# Side-chain swaps in a nanobody against a DUF4377 protein

The target was a DUF4377 domain-containing protein from Tenacibaculum.

Target sequence: MGTMIYTKISSLFTRTISKKPKKEKLITIASKRIVNNINSLKKGILIKEKSFNDWTLYNRDIKGFIYEDGYEYELIVSENDIEKTFSLVRVLTKTKKLSENLPC

Starting nanobody, numbered sequentially along the chain: DVQLVESGGGVVQPGGSLRLSCVASGYSISTSFMGWYRQAPGKEREKVAHIFIRGRTEYADSAKGRFTISRDESKNTVYLQMNSLRPEDTAAYYCRALNLVLLGDYWGQGTLVTVSS

Computed backbone of the complex, before any changes:
């Protein structure tokens, strides 16, 4: 490898991280999901991003993240630029609380 | 289908007033969390005002005391009354609806407000 790529590089001097040095972002997950009255099987996760300090609807799974009702989370996620979907990198906090200013 | 259409933008002098309207179609605003947002050229979109499903309102610090969000369910319309306008209020203003029945997060196309002498 021409440059080092460190995914967990402990003893290798490999190729440098080549493309997107950091596409990680902090998001907050609300302690309640929205349930569709017409279709009760549909549930929307509410998220906050730093760039938009307001609850937004996220109708997809966050890969690697298991939602538990009643907890507000702070997550580090990576974003797939093409699909605009999130994958879990790390859970920073998991707090049992009722999130403020939920749309209700 | 579902649509939000803003109107009421324009050019106004500092200290002036404008009233923005957002007409919703395809669903009732009575089941929606509604808000007004704005984006100035080269800046991030920011909250201006919210009106919650049960009628509580909330304002950004920059808008408090000058702007009033309200709604008329019979016309399926949300309003933003903007008073004492300043040059820094110049932006595209967007209406947003988060509808809890449709599980949809909808935005209008925006209406331009320009405050200049």
């Amino acid at each position: 490898m021409g440059t080092m790529i460190y995914t967990k590089i402990s003893s290798l001097f490999t190729r440098t991280i080549s493309k997107k040095p950091k596409k990680e972002k902090l998001i907050t997950i609300a302690s309640k999901r929205i349930v569709n009255n017409i279709n009760s099987l549909k549930k929307g996760i509410l998220i906050k991003e730093k760039s938009f300090n307001d609850w937004t609807l996220y109708n997809r799974d966050i890969k690697g993240f298991i939602y538990e009702d009643g907890y507000e989370y702070e997550l580090i996620v990576s974003e797939n630029d093409i699909e605009k979907t999130f994958s879990l990198v790390r859970v920073l906090t998991k707090t049992k609380k009722l999130s403020e200013n939920l749309p209700c | 289908d579902v649509q939000l259409v803003e109107s009421g933008g324009g050019v106004v002098q500092p200290g002036g007033s404008l009233r923005l309207s957002c007409v919703a179609s395809g669903y009732s605003i009575s089941t929606s969390f509604m808000g007004w947002y704005r984006q100035a050229p080269g800046k991030e979109r920011e909250k201006v005002a919210h009106i919650f499903i049960r009628g509580r309102t909330e304002y950004a610090d920059s808008a408090k005391g000058r702007f009033t969000i309200s709604r008329d369910e019979s016309k399926n319309t949300v309003y933003l009354q903007m008073n004492s306008l300043r040059p820094e209020d110049t932006a595209a203003y967007y209406c947003r609806a988060l509808n809890l029945v449709l599980l949809g997060d909808y935005w209008g196309q925006g209406t331009l407000v320009t405050v200049s002498s």

All structures and binding changes were computed, and none was checked by measurement.

## 1. L98->W and G104->F

The affinity of the variant with L98->W and G104->F, both in CDR3, was estimated to be lower than that of the starting design. Binder L98 had lightly touched target I34, L46, W55 and P103, and G104 had grazed target L57. The variant could not be placed reliably, so neither swap could be singled out. Both were dropped.

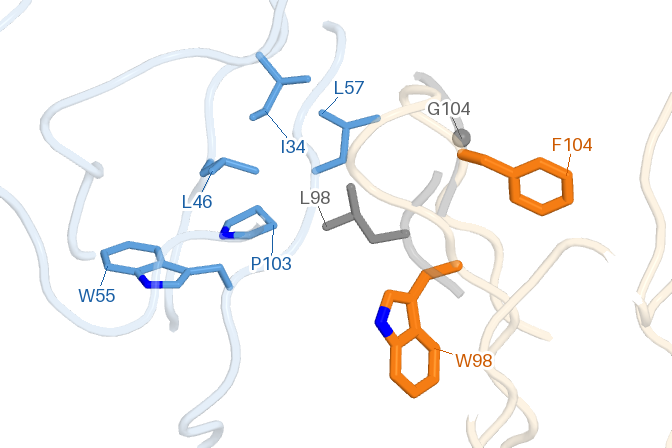
L98->W and G104->F near target I34, L46, W55, L57 and P103, with old side chains gray, new ones orange and target residues blue. In every panel, a dashed line is a polar contact in that particular model; the text counts only contacts that most of the models share.

## 2. L98->M

When L98->M was introduced, the predicted verdict for binding was improvement. Where leucine had made only glancing contact, methionine settled against target L46, T56 and P103, probably because its flexible chain reached farther. Binder I53 also gained a backbone hydrogen bond with target P103. This variant became the running best.

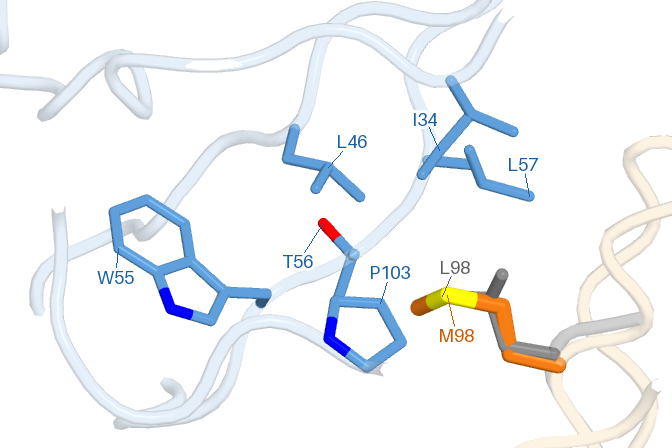
L98->M beside target L46, T56 and P103.

## 3. F33->K and R54->L

Together, F33->K in CDR1 and R54->L in CDR2 pushed predicted binding downward. Position 33 traded packing against target P103 for a salt bridge with target D54. Binder position 54 traded a backbone hydrogen bond with target C104 for nonpolar contact with target I34, P103 and C104. The pose also changed, obscuring the cause, and neither swap was kept.

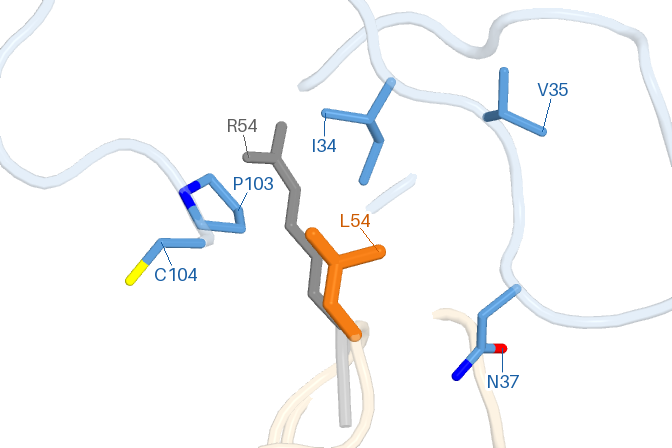
R54->L near target I34, P103 and C104, with the old binder laid onto the new pose.

## 4. R96->D

Calculations indicated that R96->D in CDR3 strongly disfavored complex formation. Arginine had formed a salt bridge with target D54 and a hydrogen bond to the backbone of target W55. Aspartate gave no dependable pose, plausibly because it set like charges together. Arginine stayed.

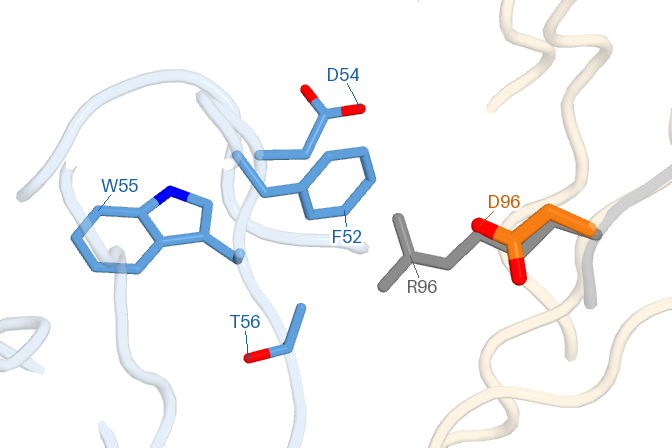
R96->D near target D54 and W55, laid onto the earlier pose.

## 5. L100->F

The L100->F variant's affinity was estimated to be higher than that of the running best. This CDR3 leucine had rested against target I34 and P103, whereas phenylalanine met I34 and C104, perhaps covering that nonpolar patch better. Binder V101, L103 and D105 gained packing with target I38, N59 and L57, respectively, while binder Y37 and F52 lost some. The swap was carried forward.

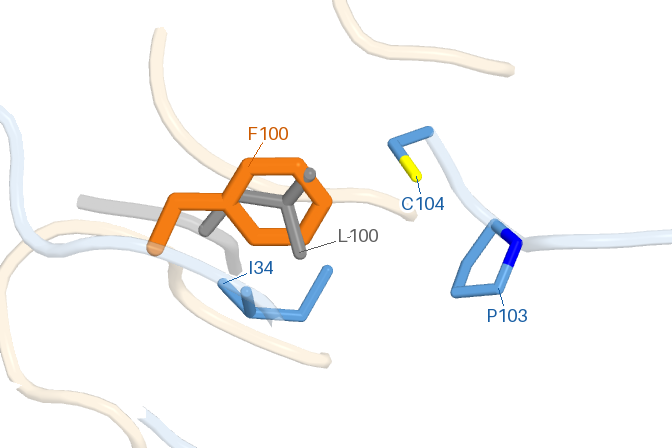
L100->F beside target I34, P103 and C104.

## 6. F33->W and G104->Q

With F33->W and G104->Q introduced, the computed verdict was essentially no change. Tryptophan lay against target P103 as phenylalanine had, and glutamine only brushed target L57 and N59. Binder F100 gained contact with target P103, but binder H50 lost its hydrogen bond to target D54. Neither swap was kept.

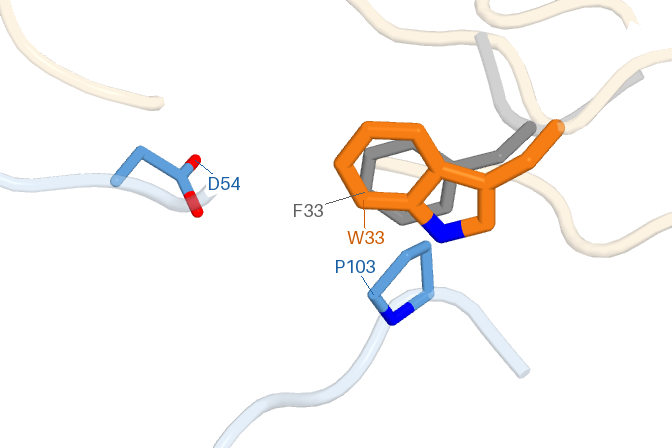
F33->W near target D54 and P103.

## 7. F33->W

Alone, F33->W moved predicted binding basically nowhere. Contact with target P103 persisted, and the bond from binder H50 to target D54 again disappeared, tying that loss to tryptophan. The running best was unchanged.

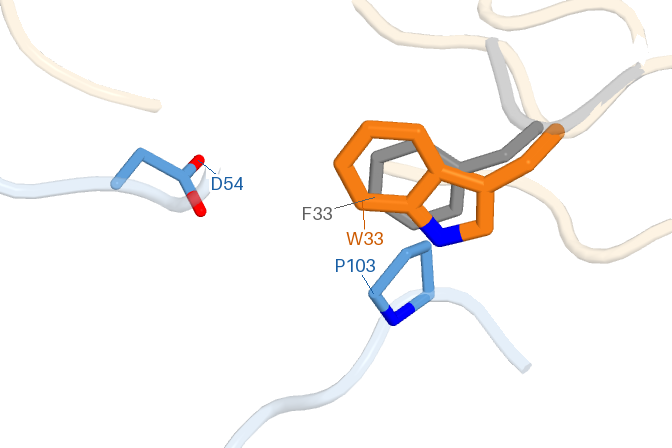
F33->W beside target D54 and P103.

## 8. F52->Y

Calculations indicated that F52->Y in the binder's CDR2 was roughly neutral toward complex formation. Either ring leaned on target P103, and the added hydroxyl found no target partner. Binder F100 also picked up contact with that proline, but the swap was not adopted.

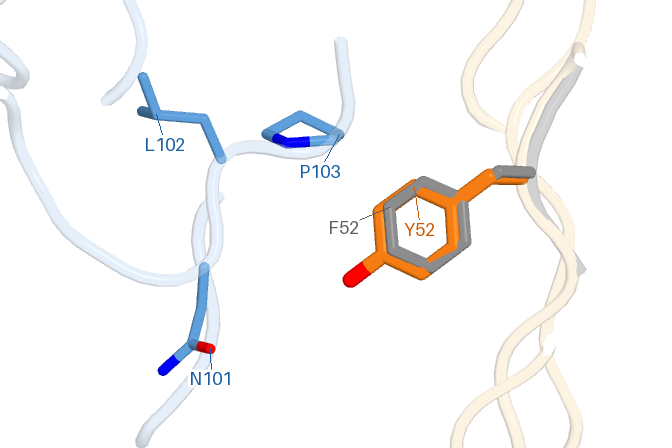
F52->Y near target N101, L102 and P103.

## 9. F33->W and F52->Y

The affinity of the variant combining F33->W and F52->Y was estimated to be close to that of the running best. Both rings met target P103, and tyrosine hydrogen-bonded to the backbone of target L102. Binder M98 and F100 gained packing, possibly offset by the lost bond between binder H50 and target D54. The pair was set aside.

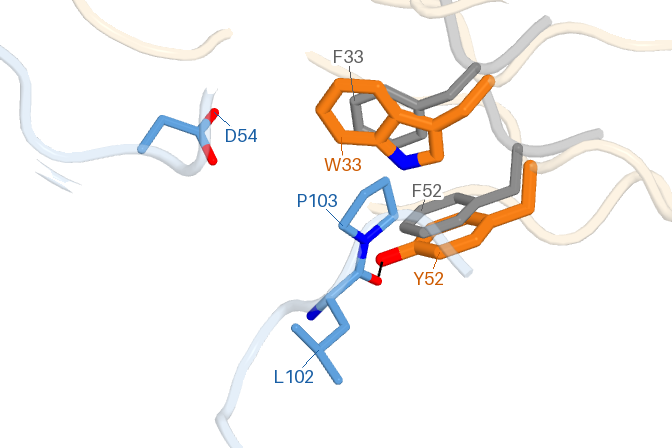
F52->Y and F33->W near target D54, L102 and P103.

## 10. F52->Y and L103->M

When F52->Y and L103->M were introduced, the predicted verdict was improvement. Tyrosine preserved the contact with target P103. In CDR3, methionine kept leucine's packing with target I34, N36, K43 and N59, but gave up target K42 and a backbone hydrogen bond to N59. Binder M98 now reached target I34, while binder F100 gained contact with target P103 and a backbone hydrogen bond with target N37.

Since F52->Y alone had been neutral, methionine probably supplied the gain, at least alongside tyrosine. Both swaps entered the running best.

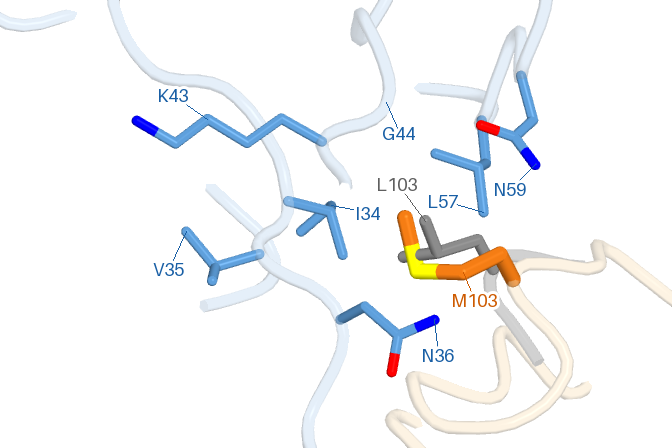
L103->M among target I34, N36, K43 and N59.

## 11. M103->S

M103->S pushed predicted binding sharply downward. Methionine's packing with target I34, N36, K43 and N59 gave way to just a backbone hydrogen bond to N59, and binder F100 lost its bond with target N37. Serine was presumably too small to fill the site, and it was rejected.

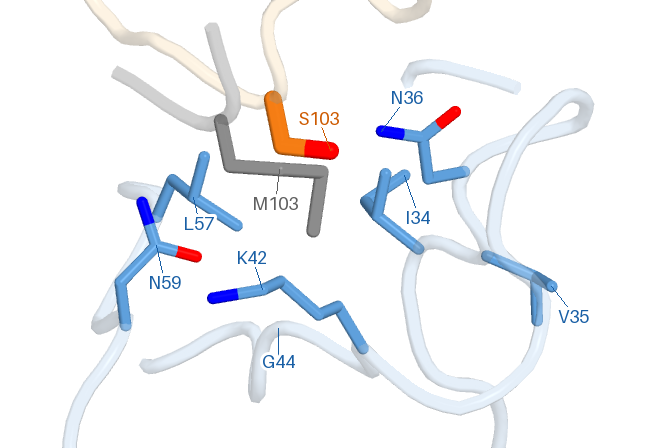
M103->S near target I34, N36 and N59.

## 12. F33->S and R96->K

Calculations indicated that F33->S with R96->K strongly disfavored complex formation. The swaps removed the ring that had covered target P103 and the arginine that had held target D54 and W55. No reliable pose emerged, although lysine retained the positive charge. The loss could not be apportioned, and both were discarded.

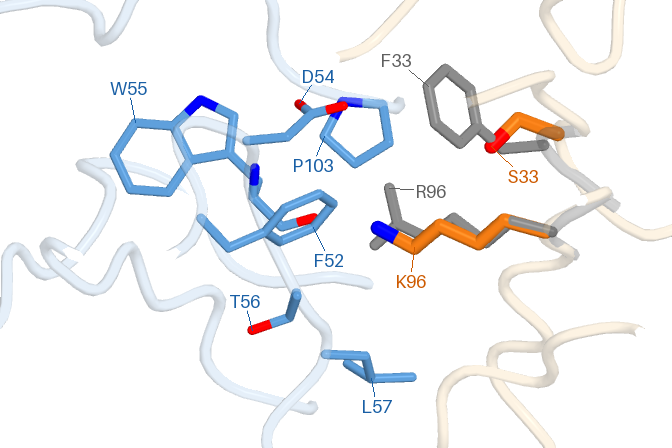
R96->K and F33->S near target D54, W55 and P103, laid onto the earlier pose.

## 13. F100->W

The F100->W variant's affinity was estimated to be far lower than that of the running best. Tryptophan still contacted target I34, P103 and C104, but the backbone bond with target N37 was gone. The larger ring may have displaced the loop, though the contacts hardly explained so large a drop. Phenylalanine stayed.

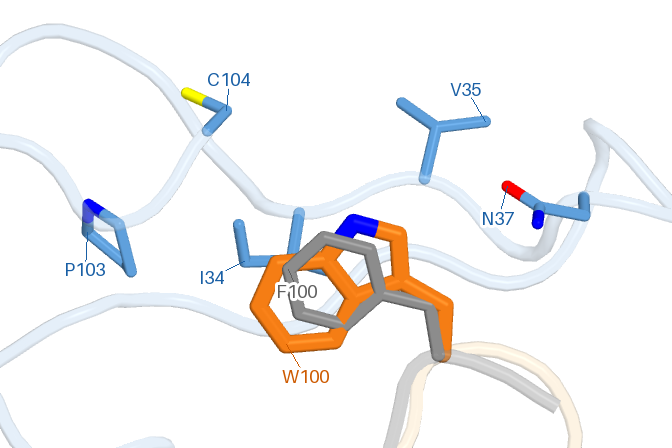
F100->W near target I34, N37, P103 and C104.

## 14. M103->H

With M103->H introduced, the computed verdict was severe impairment. Histidine hydrogen-bonded to target N59 and the backbone of target I34, and lay against target I34, N36 and K42. However, packing with target K43 and N59 vanished, as did binder F100's bond with target N37 and binder V101's contact with target I38. A rigid polar ring apparently fitted less well than methionine, which was retained.

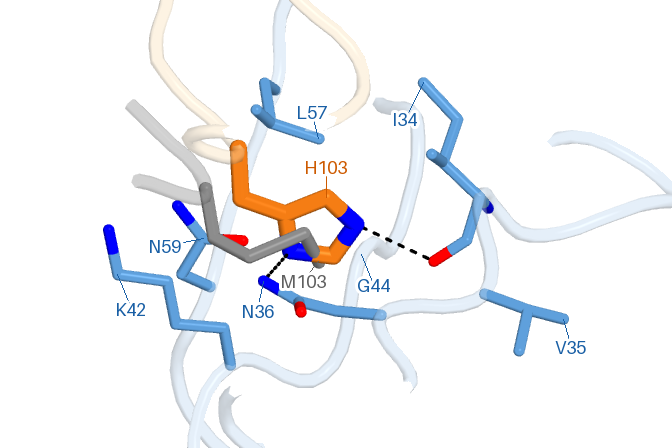
M103->H among target I34, N36, K42 and N59.

## 15. R96->M

R96->M drove predicted binding steeply downward. Methionine offered length but neither the charge for target D54 nor a hydrogen-bond donor for the target W55 backbone, which may explain why no trustworthy pose was found. The swap was dropped.

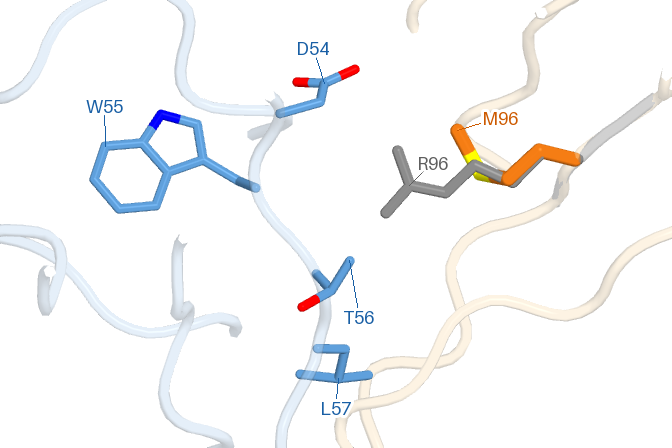
R96->M near target D54 and W55, laid onto the earlier pose.

## 16. R96->Y

Calculations indicated that R96->Y disfavored complex formation. Tyrosine merely skimmed target W55 and T56, and target D54 lost both its salt bridge and its bond with binder H50. New contacts from binder M103 to target L57 and binder D105 to target T56 may have softened the loss. Arginine was retained.

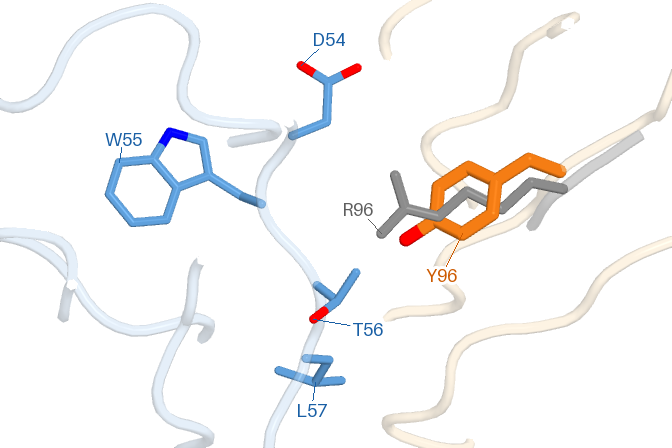
R96->Y beside target D54, W55 and T56.

## 17. F33->L

The F33->L variant's affinity was estimated to be far below that of the running best. Leucine still touched target P103, but binder H50 lost its bond to target D54 and binder F100 lost contact with target C104. Tryptophan had broken the same H50 bond without penalty, so the missing aromatic surface seemed the likelier cause. The swap was rejected.

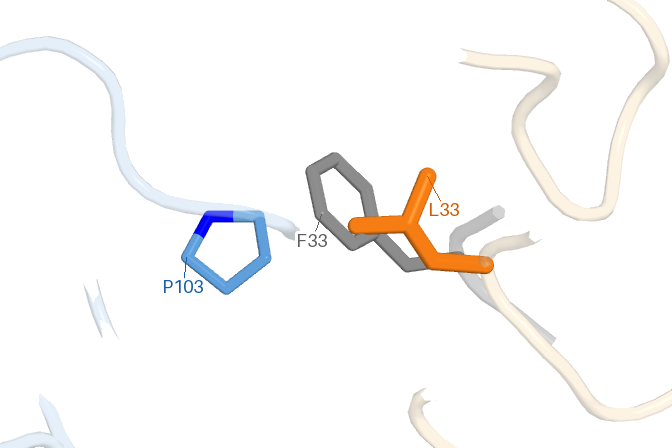
F33->L beside target P103.

## 18. F100->L

When F100->L restored the original residue, the predicted verdict was severe impairment. Leucine kept target I34 and the backbone bond with target N37 but no longer reached target P103 or C104. This suggested that the ring's breadth mattered, and phenylalanine remained.

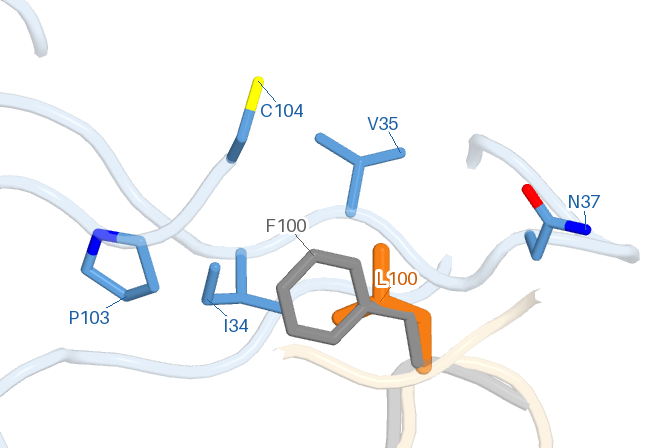
F100->L near target I34, N37, P103 and C104.

## 19. E58->P

E58->P in CDR2 pushed predicted binding upward. Glutamate had only grazed target N101, and proline made no lasting target contact, but binder Y52 gained a hydrogen bond to the backbone of target L102. The benefit was probably indirect, perhaps through a stiffer CDR2 backbone. The swap was kept.

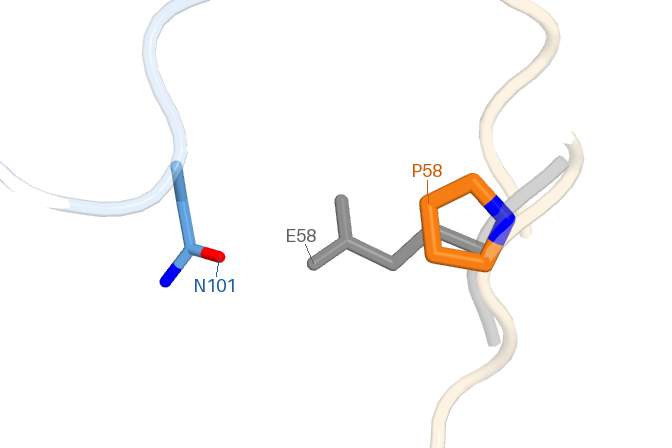
E58->P near target N101.

## The resulting design

The overall best design carried F52->Y, E58->P, L98->M, L100->F and L103->M, and was predicted to bind far better than the start.

Final sequence: DVQLVESGGGVVQPGGSLRLSCVASGYSISTSFMGWYRQAPGKEREKVAHIYIRGRTPYADSAKGRFTISRDESKNTVYLQMNSLRPEDTAAYYCRAMNFVLMGDYWGQGTLVTVSS

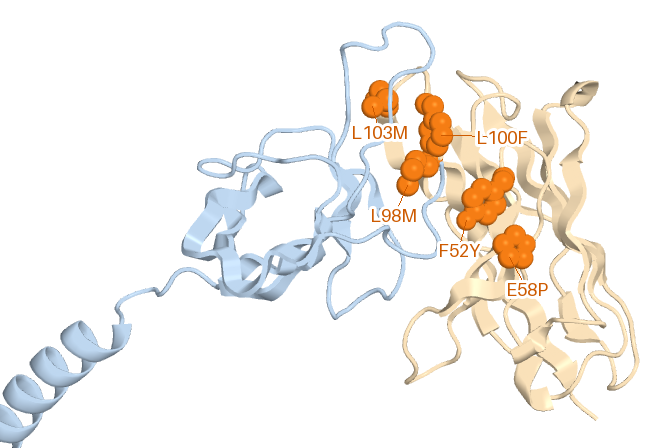
The final complex, with the target pale blue, the binder pale orange and side chains changed from the start as orange spheres.

The predictions favored a polar anchor, with binder R96 engaging target D54 and the W55 backbone, and binder Y37 and H50 also bonding to that aspartate. Around target P103 they favored aromatic rings: phenylalanine or tryptophan at binder position 33, phenylalanine or tyrosine at 52, and specifically phenylalanine at 100. Flexible methionines suited binder positions 98 and 103, both touching target I34, while proline suited position 58. Framework Y37, R45 and W107 lay against target F52 but were never varied.

The predictions argued against replacing binder R96 with an acidic or neutral residue, putting leucine at 33, shrinking or enlarging the side chain at 100, or trading packing at 103 for polar contacts.